Engineer: The target is an epimerase from Halieaceae, possibly one domain of it: MKGAHLAIVGCGDLGQRVAARLADASWRISGLRRDPAALPPGIDGGAVDYGEPASLGVLAALAPDYLLLTLKPPGRDAEAYRAGFQEATAAVLQGLGSHRPRGILMVSSTRVYAEDAGNWVDEHSPLNRDDPAAKAIIRAECQLLEEAGVPVCVVRSAGLYGSDSPYLLRRVAAGEFSPATPLRYTNRIHRDDLAGLLVHLLHQGEAGEAWPPVMNAVDDAPVSRQAVEQWLARALAPAAASSGAADSRASSASESTGESAPEAVMAAKGKRIRNRVLHACGYPLRYPDFRSGYRVALAPGNRAG

The starting design is a 72-residue minibinder: NEELKKDLIKMIEDFKKEVNPNNPISFEFEKFQDLFHEIEEKYELQGDYDLYLSVSDALYEIFLEIIKEARK

Computed backbone of the complex, before any changes:
Amino acid sequence: MKGAHLAIVGCGDLGQRVAARLADASWRISGLRRDPAALPPGIDGGAVDYGEPASLGVLAALAPDYLLLTLKPPGRDAEAYRAGFQEATAAVLQGLGSHRPRGILMVSSTRVYAEDAGNWVDEHSPLNRDDPAAKAIIRAECQLLEEAGVPVCVVRSAGLYGSDSPYLLRRVAAGEFSPATPLRYTNRIHRDDLAGLLVHLLHQGEAGEAWPPVMNAVDDAPVSRQAVEQWLARALAPAAASSGAADSRASSASESTGESAPEAVMAAKGKRIRNRVLHACGYPLRYPDFRSGYRVALAPGNRAG
Amino acid sequence: NEELKKDLIKMIEDFKKEVNPNNPISFEFEKFQDLFHEIEEKYELQGDYDLYLSVSDALYEIFLEIIKEARK
Repeated sequence: MKGAHLAIVGCGDLGQRVAARLADASWRISGLRRDPAALPPGIDGGAVDYGEPASLGVLAALAPDYLLLTLKPPGRDAEAYRAGFQEATAAVLQGLGSHRPRGILMVSSTRVYAEDAGNWVDEHSPLNRDDPAAKAIIRAECQLLEEAGVPVCVVRSAGLYGSDSPYLLRRVAAGEFSPATPLRYTNRIHRDDLAGLLVHLLHQGEAGEAWPPVMNAVDDAPVSRQAVEQWLARALAPAAASSGAADSRASSASESTGESAPEAVMAAKGKRIRNRVLHACGYPLRYPDFRSGYRVALAPGNRAG
Repeated sequence: NEELKKDLIKMIEDFKKEVNPNNPISFEFEKFQDLFHEIEEKYELQGDYDLYLSVSDALYEIFLEIIKEARK
């Protein structure tokens, strides 16, 4: 039995993890990116450039059953986000021509939420329509939901972790820590869980199940970045040294909140994101908590030993 | 802090009454985390990293043990 045809636009690490999980289900995978020669066997590569919208015309010829948009801005400024999300999405929709896939998944970002005082957020919470990067992402989301003319699920992902060389683990191993205050609540999802969720949604779509229009892709443990850093420091330290490191960090935090109480007492930053739509769609997280998600990277043979 | 300890014991007992061994572990962890988040907020636990980690690490191990026992 043959599976469906998926085209992944912006096919990088996440797209490759999705493709690997669909290989046993006999799905055809087209990976569209600027340098498709870097793609592994099993993914049919195609070159596209969002700065050249005509290059996305290949989508009409491919006529995929599903699209997965894993778009990445070429930089961090407002223009890069407009190009990488808003303009790229418009180019994708134009490139489909008259073809209508059975569904489109967009990997979006929890950056779209306005909340930045540490409060809880769900999929109905206010959006940040003033930040240029968030605005570009929101416009891409709205264009898909309003103009694609097919089922769309916008998957608002938190920060991905679980790479082979985890950024935060490397920083902590180098002794680099966030300031003790203000607390910054962070959200994350393991890369294998975001890929697994996307595959779960693709199977649901192919089985004829309706998609929610928007869902948060985050694990079950929103925690401050400071707490994750301290946990990693303890996990990296020898048992005798870990108590000394904790004392040192506690002393630094104490000094940062000393006599300057009005100026030193800062409201929390960031947001804590609920994932009830993710759970309602029936996807069981493999790494619901950062402790389980970092286990492999922290094993003695994997600490770059 | 005896008040924190009493609240933690109560959340553990409340979770034990509602744990479902037939659900995936992640669904049960969501229930457990909902109870813990109320305590985190009440005591501002994440403002004290050592206390937060001591409590949350212990709770995580207790959660796993409750699941293991419920699935026997």

What is the site like?

Analyst: It spans target helices and loops, mixing aromatic and proline surfaces with charged side chains. All structures and binding effects here are computed predictions, not measurements.

Engineer: How does L53Q, in binder helix 3, compare with the start?

Analyst: It underperforms in silico, so the start remains the incumbent, our best design so far. A polar amide replaces hydrocarbon, but neither design has a reliable pose to explain the result.

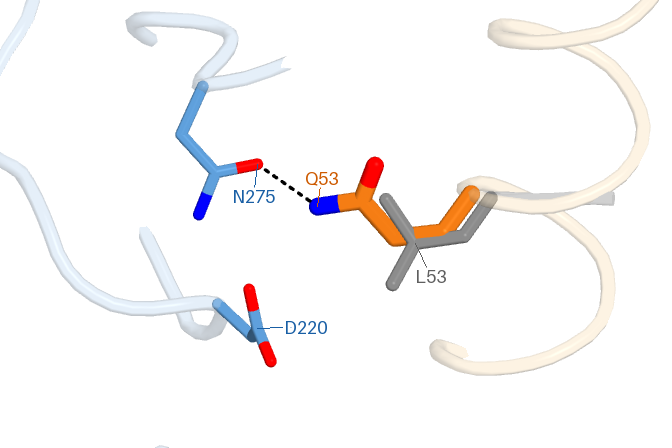
L53Q near target D220 and N275, with the old binder overlaid on the new pose (old side chain gray, new orange, target residues blue). Throughout, dashed lines are the polar contacts of just the one model drawn; some don't hold up in repeat predictions, and the text doesn't count them.

Engineer: And Y52M, next door?

Analyst: This candidate also underperforms in silico and is dropped. Flexible methionine replaces an aromatic ring, with the binder's placement still too uncertain to interpret.

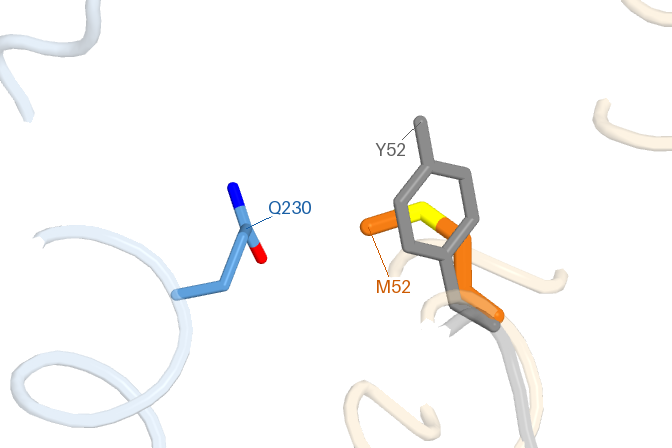
Y52M near target Q230, with the old binder overlaid on the new pose.

Engineer: What about L53E?

Analyst: Like glutamine, glutamate underperforms in silico, so leucine stays. Together they suggest this position dislikes polar side chains, though no dependable contacts show why.

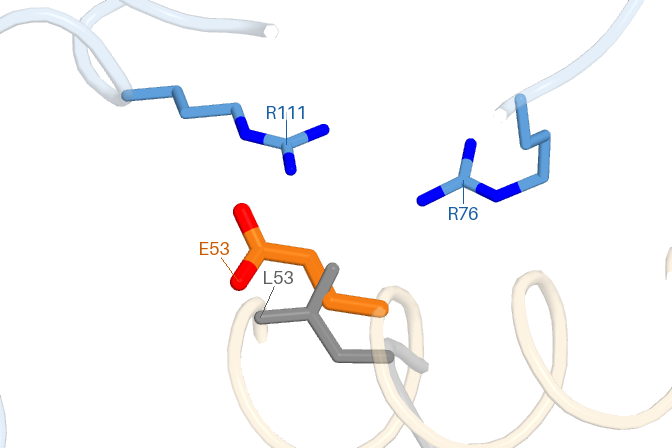
L53E near target R76 and R111, with the old binder overlaid on the new pose.

Engineer: What does E30F do in helix 2?

Analyst: It outperforms the start in silico and becomes the incumbent. The binder now has a credible pose, with F30 against target D220, R276 and H279. The ring probably supplies packing surface while removing a charge that D220 would repel.

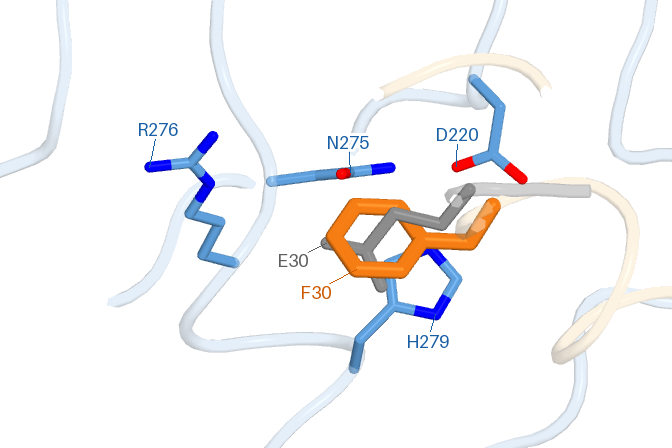
E30F with target D220, N275, R276 and H279.

Engineer: How about Q33R/Y49F, across helices 2 and 3?

Analyst: The pair underperforms badly in silico and is discarded. In the incumbent, binder Q33 grazes target D220 and A221, while Y49 rests on target L183, Q226 and Q230. The candidate has no reliable pose, and either the added charge or the missing hydroxyl could be responsible.

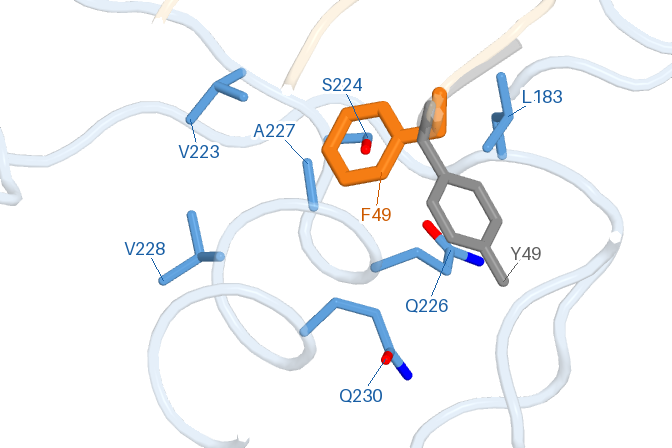
Y49F overlaid on the earlier pose, near target L183, Q226 and Q230.

Engineer: And F27Y/D50Y, in the same two helices?

Analyst: It roughly ties in silico, so the incumbent stays. Binder residue 27 shifts from target G282 and P284 to H279. Residue 50 keeps target R249 and adds Q230 and A246, while binder Q33 settles against target D220. The extra contacts bring no evident advantage.

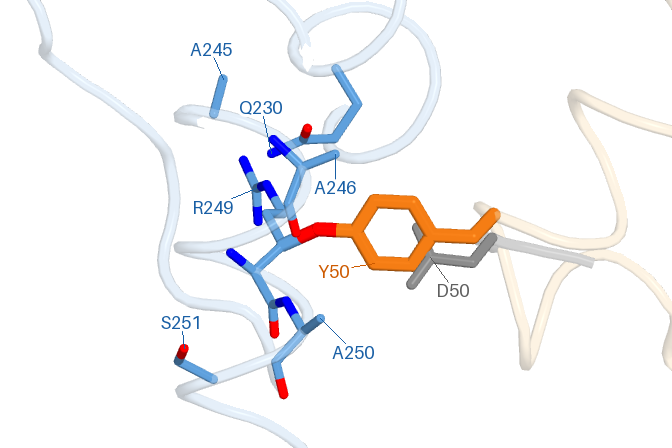
D50Y with target Q230, A246 and R249.

Engineer: What happens with S26Y, in helix 2?

Analyst: It underperforms in silico by a wide margin, and serine stays. S26 fits against target P284 and L285 and hydrogen-bonds to the L285 backbone. Tyrosine is probably too bulky for that close approach, and no convincing pose remains.

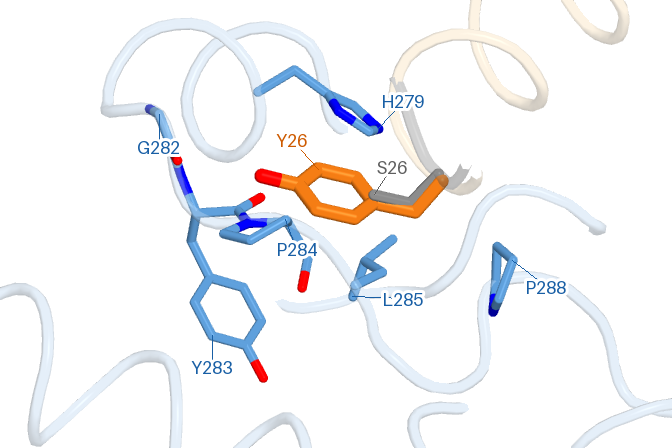
S26Y overlaid on the earlier pose, near target P284 and L285.

Engineer: Further along that helix, what of E41K?

Analyst: The charge reversal heavily underperforms in silico and is rejected. Binder E41 lies against target W120 and hydrogen-bonds to it, whereas the lysine candidate cannot be placed reliably. Lysine cannot accept that bond, and nearby target R272 and R274 may repel it.

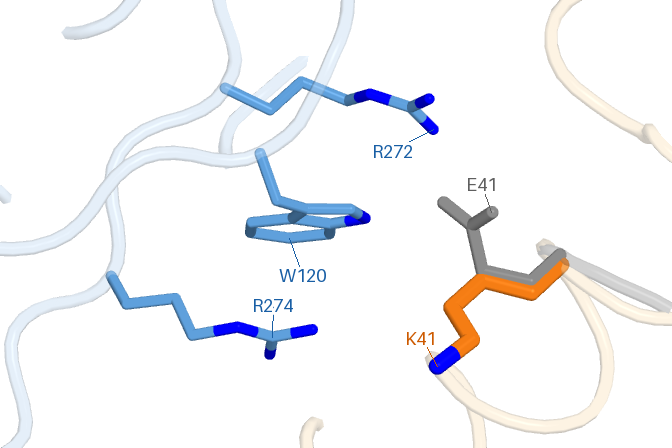
E41K overlaid on the earlier pose, near target W120, R272 and R274.

Engineer: How does Y49I fare in helix 3?

Analyst: Isoleucine outperforms tyrosine in silico and is carried forward. Its target neighbors are A227 and Q230, where tyrosine's are L183, Q226 and Q230. A compact, branched hydrocarbon may fit this target helix better than a long aromatic group.

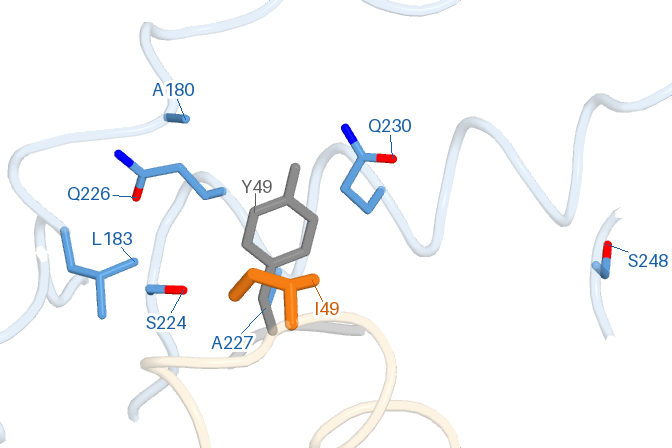
Y49I with target L183, Q226, A227 and Q230.

Engineer: What about E44F/L51Q, in a loop and helix 3?

Analyst: In silico it underperforms severely, and neither change is kept. Binder E44 touches target V265, L51 has no consistent target partner, and the candidate's pose is uncertain. L51 might support the binder's own fold, but the two effects cannot be separated.

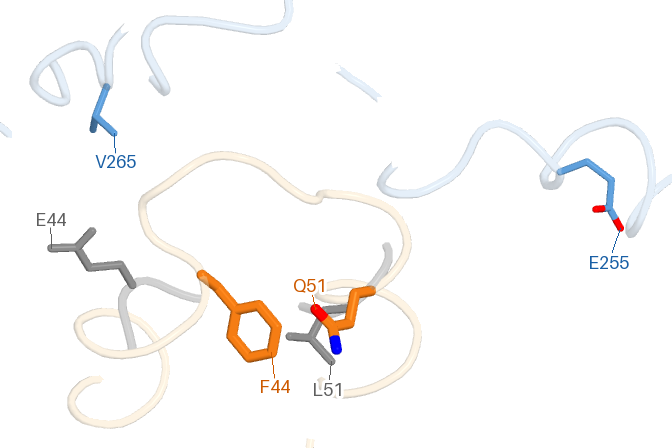
E44F/L51Q with target E255 and V265.

Engineer: And D34Q/Q46V, in helix 2 and that loop?

Analyst: This pair also underperforms sharply in silico and is dropped. Binder D34 forms salt bridges with target R274 and R276. Binder Q46 lies against target Y185 and V223 and hydrogen-bonds to both backbone and side chain of S224. Valine's side chain cannot make those bonds, which may explain why the pose becomes unreliable, though D34Q could contribute.

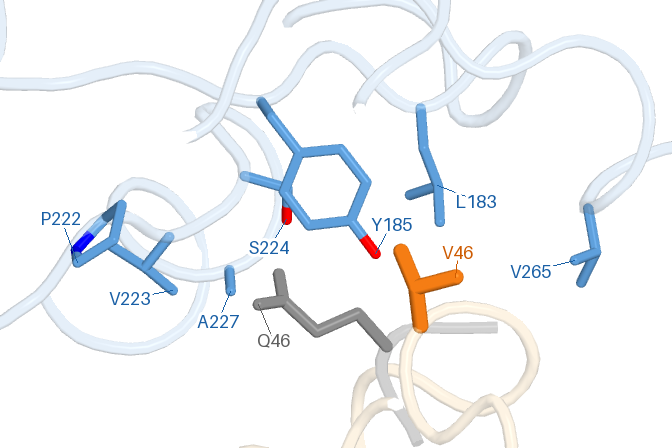
Q46V overlaid on the earlier pose, near target Y185, V223 and S224.

Engineer: What comes of Q33N/I49N?

Analyst: It greatly underperforms in silico, leaving the incumbent in place. There, binder Q33 hydrogen-bonds to the target D220 backbone and I49 meets target A227 and Q230, while the candidate lacks a trustworthy pose. Shorter reach at 33, polarity at 49, or both could be the cause.

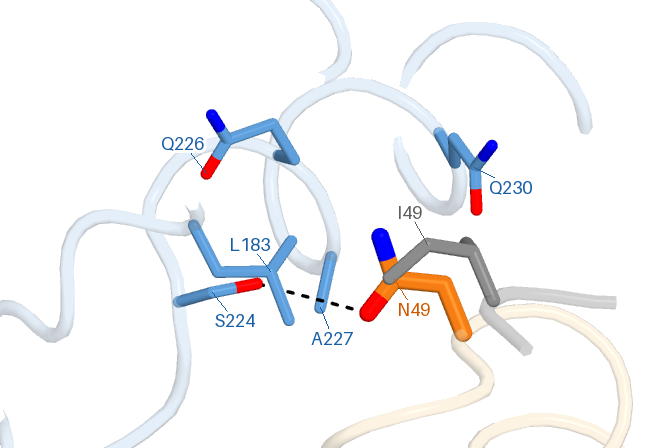
I49N with target Q226, A227 and Q230.

Engineer: How does L53M compare?

Analyst: Methionine underperforms in silico, so leucine is retained. Binder L53 nestles against target Q230, W231 and R234, whereas M53 meets A227 and W231, and binder Q46 loses a hydrogen bond to target S224. With glutamine and glutamate also disfavored, leucine's shape seems to matter alongside its hydrophobicity.

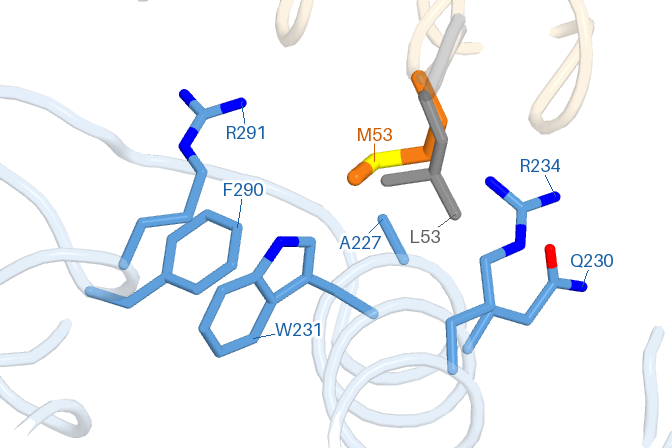
L53M with target A227, Q230, W231 and R234.

Engineer: What about F29Y, in helix 2?

Analyst: This candidate outperforms the incumbent in silico and replaces it. The ring keeps its place against target D220, P288 and D289 and gains a hydrogen bond to D289. The hydroxyl likely helps by adding a polar contact without sacrificing packing.

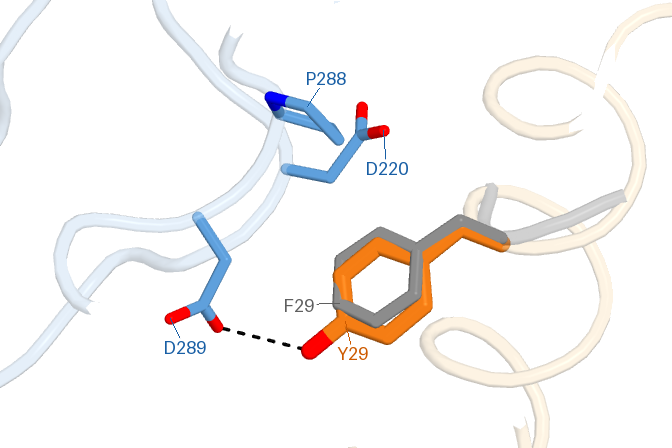
F29Y with target D220, P288 and D289.

Engineer: And N1M/D34N, at the N-terminus and in helix 2?

Analyst: Together they outperform in silico, and both are kept. Binder residue 1 has no persistent target contact before or after. Residue 34 gives up its salt bridge to target R274, and binder E41 loses one to target R272. Meanwhile, binder Q33 gains packing against target D220, and H37 bonds to the D220 backbone. That trade may be favorable, but neither change can be credited alone.

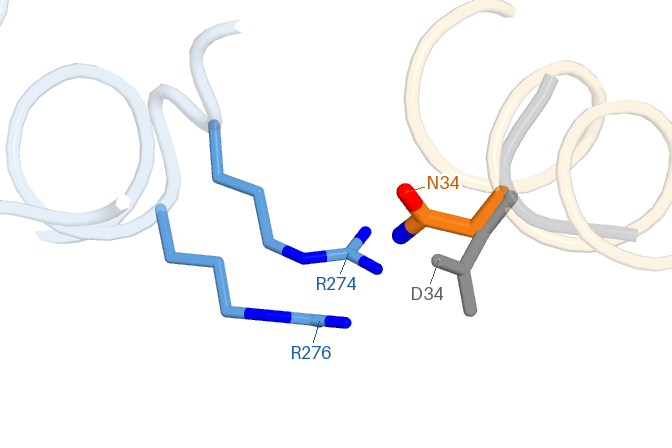
D34N with target R274 and R276.

Engineer: What does F30Y/E41D do, both in helix 2?

Analyst: It outperforms in silico and takes over as incumbent. Binder Y30 keeps target D220 and H279 but loses R276. Binder D41 preserves the hydrogen bond to target W120 and adds a salt bridge to R272. The shorter acid may be better positioned, although its effect is not isolated.

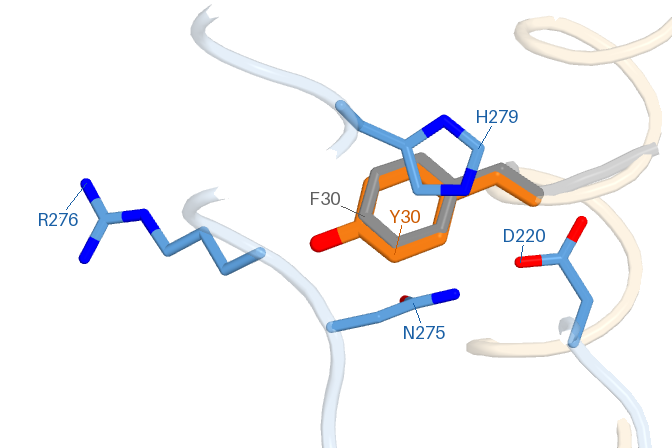
F30Y with target D220, R276 and H279.

Engineer: Which design ranks highest overall?

Analyst: That incumbent, which carries N1M/F29Y/E30Y/D34N/E41D/Y49I and far outperforms the start in silico, with a confidently predicted interface: MEELKKDLIKMIEDFKKEVNPNNPISFEYYKFQNLFHEIEDKYELQGDIDLYLSVSDALYEIFLEIIKEARK

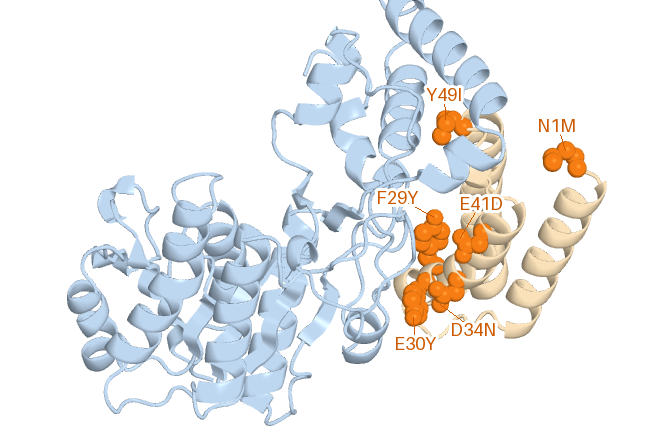
The final complex, with the target pale blue, the binder pale orange and side chains that differ from the start as orange spheres.

Engineer: So what does this target want from a binder?

Analyst: Along binder helix 2, the predictions favor a small hydrogen-bonding serine at 26 beside target L285, tyrosine at 29 reaching D289, and an aromatic ring at 30 against D220 and H279. They also favor an acid at 41 near target W120 and R272. Binder glutamines 33 and 46 bond to target D220 and S224, though neither is varied alone.

On helix 3, they favor branched hydrocarbons, isoleucine at 49 and leucine at 53, against the target helix around Q230. Binder D50 and D57 add modelled salt bridges to target R234 and R291, respectively. For predicted binding, avoid bulk at 26, glutamate at 30, a positive charge at 41, and polar residues or methionine at 53.